# Antibody variants against a DUF4160 domain-containing protein

The target is a DUF4160 domain-containing protein from Bacteroidota.

Target sequence: MPTIIIVNGYRFYFYSNENDEPVHIHVEKAEGNAKYWLDPIQEAYSYDFTARQRKDIAKLVNEHCDTLKEAWYEYFK

Starting antibody Fv, numbered sequentially along each chain: VH: QVQLVQSGAEVKKPGASVKVSCKASGYTFTNYMIEWVRQAPRQGLEWMGEIQPKYPYIRLNQKFKDRVTMTRDTSTSTVYMELSSLRSEDTAVYYCARDDHEVLFAYWGQGTLVTVSS VL: DIVMTQTPLSLSVTPGQPASISCRSSQSLSGKGVPDQVYWYLHKPGQPPQLLIYEASNRASGVPDRFSGSGSGTDFTLKISRVEAEDVGVYYCMQYSELPVTFGGGTKVEIK

Predicted structure:
């Protein structure tokens, strides 16, 4: 499970064996976890994150989207 | 200085729509989220939703479901809230407010009175 | 939806005396990784609402230090150490732990 970036304590990563899914990223901090599609950007799900945290995560995904997508395509090429 | 200037009061009939504007100045418009809140006469505050002008991010109170639409125009630094299928209980003062990072609803517009009457 | 219950509904205070307003949430607002998302606003007659306290206990810029917020989990309190005439209005608590954002019913503060 490569970690791509860590920002404000949020770990952005993906699993090594994604099941041919569209490009996405997983996000975790403490008990919270979420998944975002990256093309287009959309929250797939979020567990144990507050509304404030979901807002903050959406901002970070939008700001770092190119980095996250480049890491995906490099890894799964 | 941060300013949010809203469009003027409106009188509508049941079943009509209203579109309230909120023009921002004194800051970089796309860096901050805008919230919409209303207050009916002698009632408390009710959140309607939020919009990020920079990217596709809109969260709506499910109470309003398909009746509310939020849009923005970055060329005029303006956000819009449109409420359709108006009912008498939609009579309220409608506010836009800007968040300030971790501080929600930090700056408020002056309010827009929408009156729905037969 | 998280219900925010404010007490009292109204409060009549002699100038210079303290005031205390309670806000209770229907579920714990203690979130992992962020402060409790509770905010306090004052709505003065003829003005838009004004932020007083953010994240349960932090005073907003320009707010006098006679205002303080405290609490965690489900119980939150706004205190005014010495009520002044300019403090009259309706006070609201608000939560941003879950959507939709919800406000308390309001507490009207008057000078007697």
């Amino acid at each position: 499970m490569p970690t791509i970036i860590i920002v404000n304590g949020y770990r952005f990563y993906f699993y090594s064996n994604e099941n041919d899914e569209p490009v996405h990223i997983h996000v975790e901090k403490a008990e919270g976890n979420a998944k975002y599609w990256l093309d287009p950007i959309q929250e797939a799900y979020s567990y144990d994150f507050t509304a404030r945290q979901r807002k903050d995560i959406a901002k970070l995904v939008n700001e770092h989207c190119d980095t996250l997508k480049e890491a995906w395509y490099e890894y799964f090429k | 200085q941060v300013q949010l200037v809203q469009s003027g009061a409106e009188v509508k009939k049941p079943g009509a729509s209203v579109k309230v504007s909120c023009k921002a100045s004194g800051y970089t418009f796309t860096n901050y989220m805008i919230e919409w809140v209303r207050q009916a006469p002698r009632q408390g505050l009710e959140w309607m939703g939020e919009i990020q002008p920079k990217y596709p991010y809109i969260r709506l109170n499910q109470k309003f479901k398909d009746r509310v639409t939020m849009t923005r125009d970055t060329s005029t630094s303006t956000v819009y809230m449109e409420l359709s299928s108006l009912r008498s209980e939609d009579t309220a003062v409608y506010y836009c407010a800007r968040d300030d990072h971790e501080v929600l609803f930090a700056y408020w517009g002056q309010g827009t009175l929408v009156t729905v009457s037969s | 939806d998280i219900v925010m219950t404010q007490t009292p509904l109204s409060l009549s205070v002699t100038p210079g005396q303290p005031a205390s307003i309670s806000c209770r949430s229907s579920q714990s607002l203690s979130g992992k990784g962020v402060p409790d998302q509770v905010y306090w606003y004052l709505h003065k007659p003829g003005q838009p609402p004004q932020l007083l306290i953010y994240e349960a206990s932090n005073r907003a810029s320009g707010v006098p230090d006679r205002f303080s917020g405290s609490g965690s989990g489900t119980d939150f309190t706004l205190k005014i150490s010495r009520v002044e005439a300019e403090d009259v209005g309706v006070y609201y608590c608000m939560q941003y732990s879950e959507l939709p954002v919800t406000f308390g019913g309001g507490t009207k503060v008057e000078i007697k």

Every gain, loss or lack of change described here, like every structure, is computed rather than measured.

## The CDR-H3 and light-chain loops near target Arg52

Round 1 applies heavy Glu102Asp + light Gly33Phe to the starting design. Heavy Glu102 only grazes target Arg52, and light Gly33 lies at the edge of contact with target Lys29 and Gln53. The modelled interaction gets much weaker, and the pair is dropped. The variant cannot be placed reliably on the target, so there are no new contacts to interpret. A phenyl ring may crowd a loop that needs glycine's small size or flexibility, but this round does not separate the mutations.

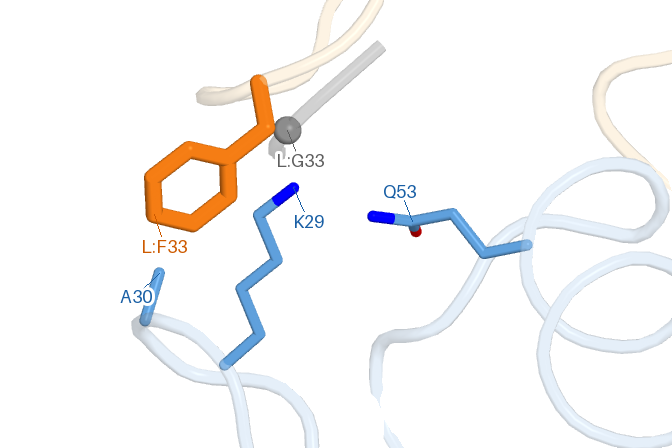
Light Gly33Phe is overlaid on the earlier pose near target Lys29, Ala30 and Gln53, with the old residue gray, the new one orange and the target's residues blue. Dashes in these pictures mark polar contacts in a single prediction; the text follows the consensus of the predictions, so the two can differ.

Round 2 tries heavy Glu102Asp + light Ser97Tyr. Heavy Glu102 again starts just within reach of target Arg52, while light Ser97 shares a backbone hydrogen bond with target Ala51. The result is a much stronger modelled interaction, and this becomes the best design so far. Heavy Asp102 lies against target Arg52 and forms a salt bridge with it. Light Tyr97 keeps the backbone bond and rests on target Thr50. Either the charge pairing or the added ring contact could account for the gain.

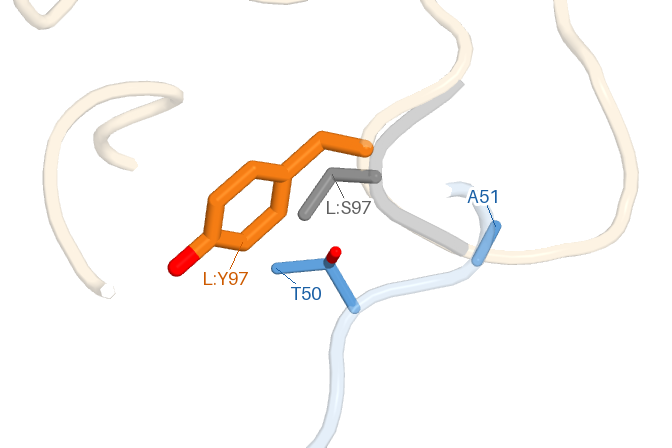
Light Ser97Tyr is shown beside target Thr50 and Ala51.

Round 3 makes light Val34Gly, removing a side chain that leans on target Gln53. The modelled interaction is about the same, so valine stays. Glycine has no lasting contact with the target. Elsewhere, light Tyr39 and the backbone of light Tyr96 gain hydrogen bonds to target Arg52, while heavy Tyr55 leaves target Lys59. The valine contact seems either minor or easily offset.

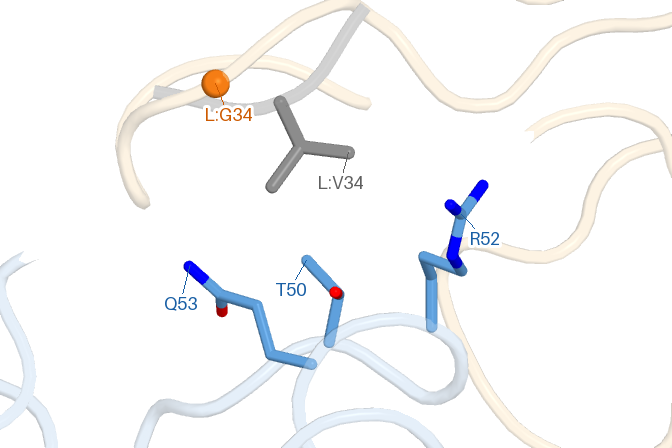
Light Val34Gly appears with target Thr50, Arg52 and Gln53.

Round 4 tests light Glu55Lys + light Glu98Asn. Light Glu55 forms a salt bridge with target Arg52, whereas light Glu98 only brushes target Ala51. The modelled interaction weakens sharply, and neither mutation is kept. Light Lys55 finds no steady partner, and light Asn98 skims target Phe49, Thr50 and Ala51. The charge reversal is the likelier cause, since it replaces an acid beside an arginine with another positive group, though it is not tested alone.

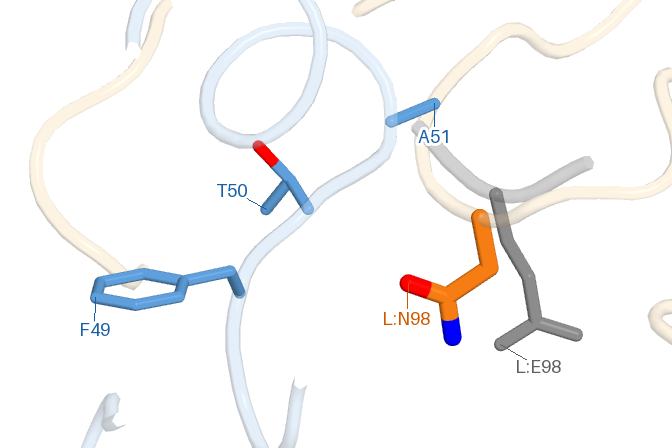
Light Glu98Asn is drawn next to target Phe49, Thr50 and Ala51.

Round 5 combines heavy Asp102Glu + light Tyr97Met, changing the acid paired with target Arg52 and the ring resting on target Thr50. The modelled interaction gets weaker, and the best design so far stands. Heavy Glu102 loses the salt bridge, while light Met97 retains both the contact with target Thr50 and the backbone bond to target Ala51. The lost bridge may matter, or a flexible methionine may cover the threonine less well than a flat ring.

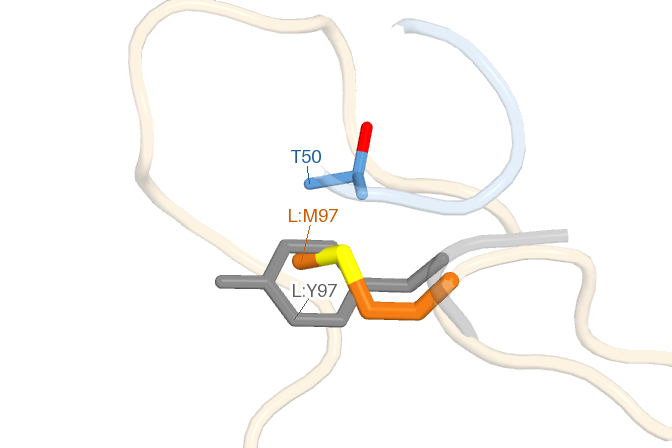
Light Tyr97Met is shown against target Thr50.

Round 6 introduces heavy Asp102Gln + light Val34Glu. The aspartate pairs with target Arg52, and the valine touches target Gln53. There is little change in the modelled interaction, and the pair is not adopted. At heavy Gln102, a hydrogen bond involving the backbone replaces the salt bridge to target Arg52, and heavy His101 gains a similar bond. Light Glu34 hydrogen-bonds to target Thr50 and lies against target Thr50, Arg52 and Gln53. These contacts may compensate for the bridge, or the bridge may be worth little.

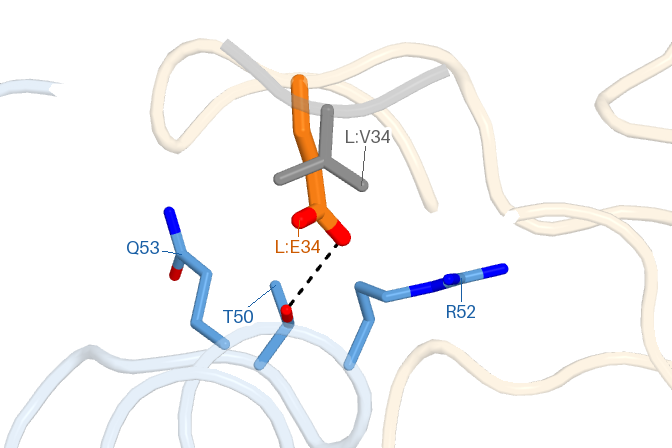
Light Val34Glu is pictured with target Thr50, Arg52 and Gln53.

Round 7 makes heavy Asp102Glu alone, lengthening the acid that pairs with target Arg52. The modelled interaction holds roughly level, and aspartate is retained. Glutamate hardly reaches the arginine, so this salt bridge appears dispensable. The comparison points to light Tyr97 as the main source of the gain in round 2, and to its replacement by methionine as the main cost in round 5.

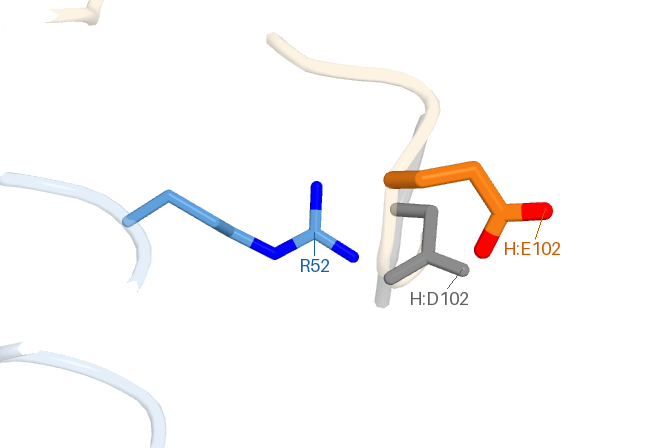
Heavy Asp102Glu is shown near target Arg52.

Round 8 tries heavy Leu104Tyr + light Tyr96His. Heavy Leu104 has only marginal contact with target Lys55, while light Tyr96 sits against target Ala51 and Arg52. A far weaker modelled interaction rules the pair out. No dependable pose emerges, so contacts cannot explain the loss. Histidine may cover the helix less well, or the larger heavy Tyr104 may crowd the interface.

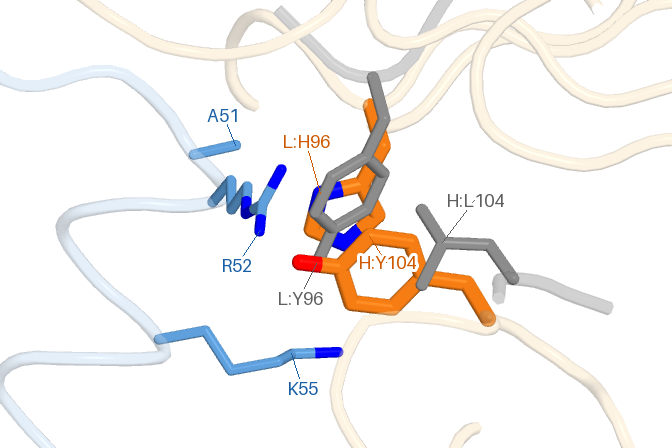
Light Tyr96His + heavy Leu104Tyr are drawn with target Ala51, Arg52 and Lys55.

## The light chain and the target loop at Asp48 to Thr50

Round 9 tests light Lys32Phe. In the best design so far, this lysine lies along target Asp48 and Thr50, hydrogen-bonds to the backbone of that aspartate, and has a backbone hydrogen bond to target Gln53. The modelled interaction becomes much weaker, so lysine stays. The variant has no trustworthy placement on the target. A plausible reason is that this polar patch suits a flexible hydrogen-bond donor better than a rigid, nonpolar ring.

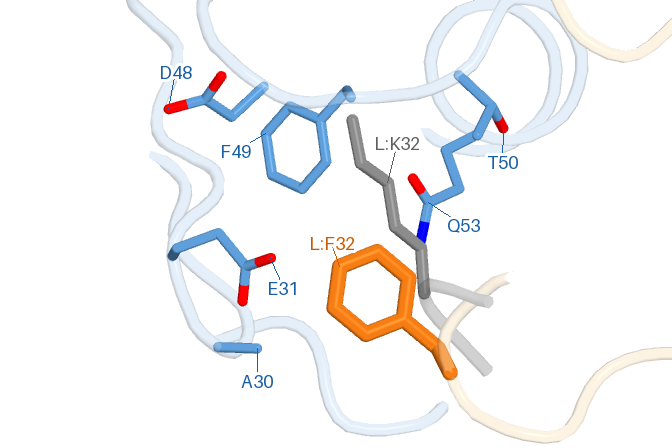
Light Lys32Phe is overlaid on the earlier pose among target Glu31, Asp48, Thr50 and Gln53.

Round 10 makes light Gly31Lys + light Leu99Glu. The glycine has no persistent target contact, and the leucine rests on target Ala51. The modelled interaction gets stronger, and both mutations carry forward. Light Lys31 forms a salt bridge with target Asp48, hydrogen-bonds to its backbone and lies against target Thr50 and Gln53. Light Glu99 only grazes target Ala51 and Arg54.

The pose also shifts. Heavy Glu35 and Glu50 gain salt bridges to target Lys55, and heavy Met33 meets target Lys59, while heavy Tyr55, heavy Tyr57 and light Lys32 each give up a contact. Better charge pairing across both chains probably helps, but neither mutation can take the credit alone.

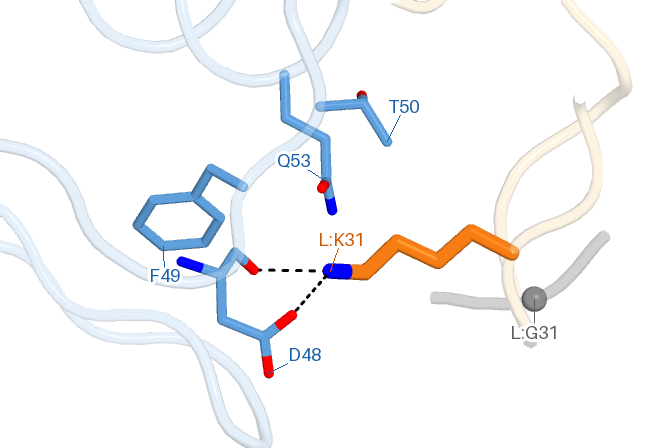
Light Gly31Lys is shown with target Asp48, Phe49, Thr50 and Gln53.

## Both chains along the target helix

Round 11 introduces heavy Lys54Asp + light Tyr97Ser. Heavy Lys54 brushes target Asn62 and Glu63, and light Tyr97 covers target Thr50. The modelled interaction loses a great deal of strength, and both mutations are discarded. Heavy Asp54 has no steady contact, and light Ser97 keeps only the backbone bond to target Ala51. Among other shifts, heavy Glu50 loses its bridge to target Lys55. Losing the ring fits the earlier results at light position 97, although the new acid may also contribute.

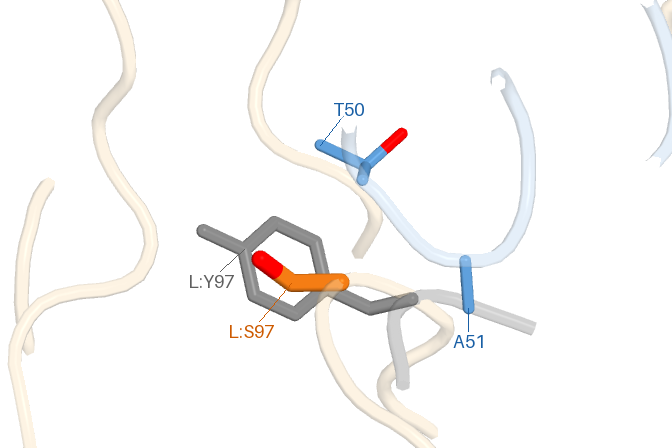
Light Tyr97Ser appears beside target Thr50 and Ala51.

Round 12 tests heavy Arg59Ser. The arginine hydrogen-bonds to the backbone of target Ala51 and lies against target Arg54 and Lys55, close to the former's positive charge. The modelled interaction is much weaker, so arginine remains. Serine makes no lasting target contact. Heavy Met33, Glu50 and Gln52 also lose contacts, though heavy Tyr55 gains some. The arginine's reach and hydrogen bond apparently outweigh any repulsion.

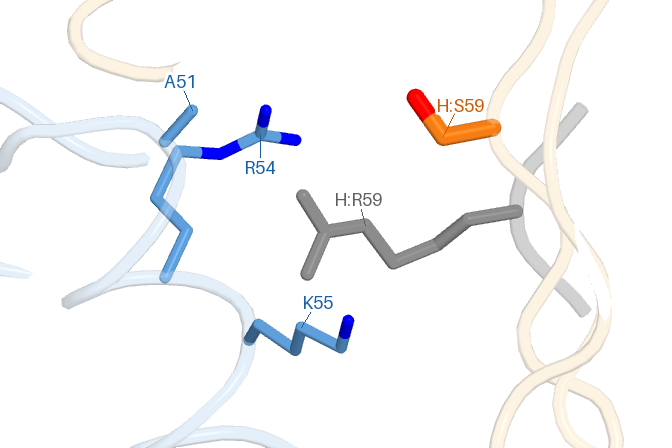
Heavy Arg59Ser is drawn with target Ala51, Arg54 and Lys55.

Round 13 makes heavy Val103Ala, at a position with no steady target contact. The modelled interaction strengthens, making this the best design so far. Alanine does not engage the target either. Heavy Tyr57 gains contact with target Tyr36, while heavy Gln52 loses hydrogen bonds to target Ala58 and Asn62. These changes do not clearly explain the gain, though a smaller residue might let CDR-H3 settle more easily.

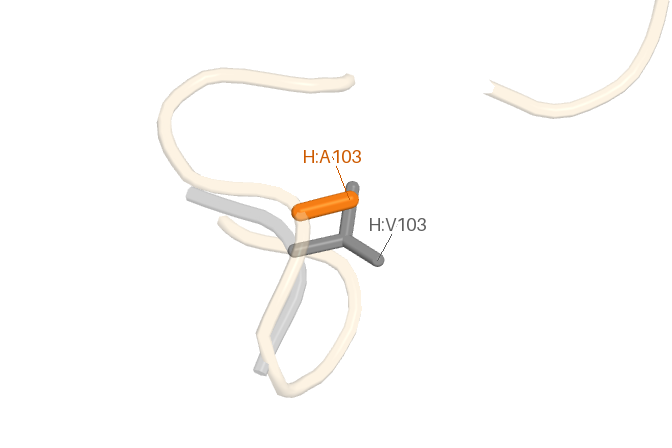
Heavy Val103Ala is shown with no target residue near enough to draw.

## The acidic residues facing target Lys55 and Arg52

Round 14 combines heavy Pro56Met + heavy Asp99Leu. The proline just reaches target Ile41, and the aspartate forms a salt bridge with target Lys55. The modelled interaction gets far weaker, and the pair is rejected. Heavy Met56 has no stable contact, while heavy Leu99 touches the lysine without balancing its charge. Heavy Asp102 also loses its bridge to target Arg52. Covering a charge with a nonpolar group is probably costly, but removing proline could disturb CDR-H2 as well.

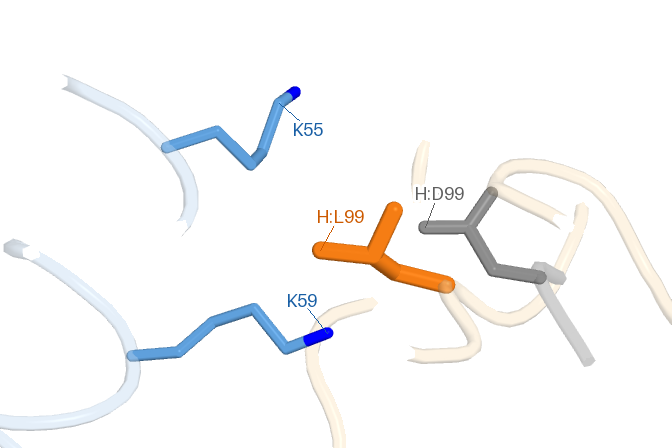
Heavy Asp99Leu is pictured near target Lys55 and Lys59.

Round 15 tries light Tyr39Glu + light Glu55Met. Both original residues hold target Arg52, the tyrosine by a hydrogen bond and the glutamate by a salt bridge. The modelled interaction weakens greatly, leaving the best design so far unchanged. Light Glu39 finds no steady partner, light Met55 only skims the arginine, and heavy Asp102 and Leu104 lose interactions with it too. As light Glu39 fails to stand in for light Glu55, an acid's placement seems to matter more than the net charge nearby.

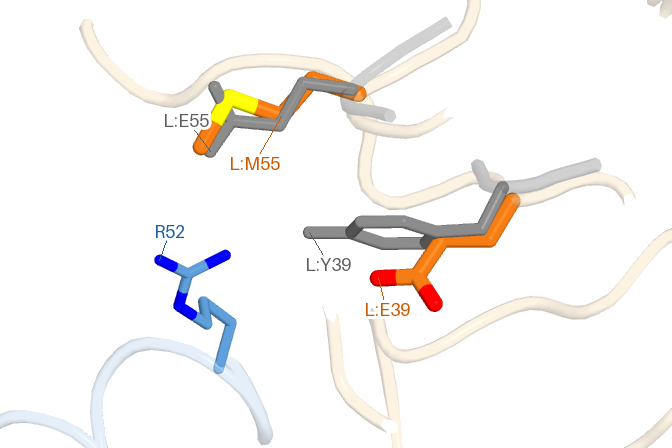
Light Tyr39Glu + light Glu55Met are shown around target Arg52.

## The whole interface

The best design overall comes from round 13 and carries heavy Glu102Asp + heavy Val103Ala + light Gly31Lys + light Ser97Tyr + light Leu99Glu. Its modelled interaction is much stronger than that of the starting design, and its interface is predicted with confidence.

Final sequences: VH: QVQLVQSGAEVKKPGASVKVSCKASGYTFTNYMIEWVRQAPRQGLEWMGEIQPKYPYIRLNQKFKDRVTMTRDTSTSTVYMELSSLRSEDTAVYYCARDDHDALFAYWGQGTLVTVSS VL: DIVMTQTPLSLSVTPGQPASISCRSSQSLSKKGVPDQVYWYLHKPGQPPQLLIYEASNRASGVPDRFSGSGSGTDFTLKISRVEAEDVGVYYCMQYYEEPVTFGGGTKVEIK

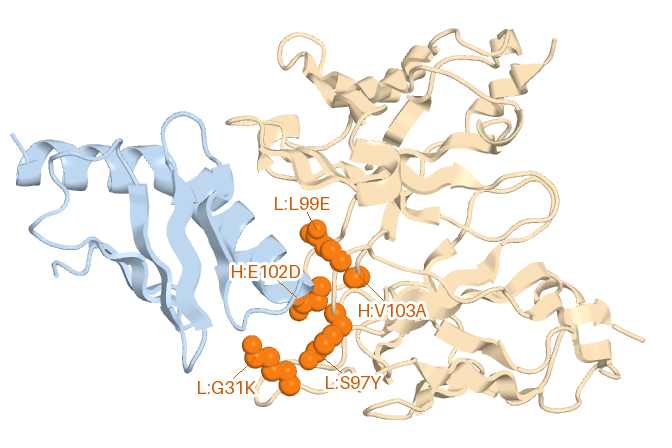
The final complex shows the target in pale blue and the antibody in pale orange, with side chains that differ from the start as orange spheres.

The predictions favor a binder that surrounds the target's basic helix residues with well-placed acids and polar groups. Light Glu55, Tyr39 and Gln37 hold target Arg52, while heavy Asp99, Glu35 and Glu50 pair with target Lys55. In the final model, light Glu99 also bridges to target Arg54. The loop around target Asp48 appears to suit the opposite charge, with lysines at light positions 31 and 32.

The predictions also favor tyrosines at light positions 96 and 97 over target Thr50 to Arg52, a long hydrogen-bonding arginine at heavy position 59, and alanine over valine at heavy position 103. Heavy Tyr55 and Tyr57 cover the region around target Ile41, though neither is varied. Heavy position 102 and light position 34 seem tolerant of change.

The clearest changes to avoid are phenylalanine at light position 32, serine at heavy position 59 and loss of the ring at light position 97. Paired mutations also argue, less directly, against removing the acids at light position 55 and heavy position 99, replacing light Tyr96 with histidine, or adding rings at light position 33 and heavy position 104.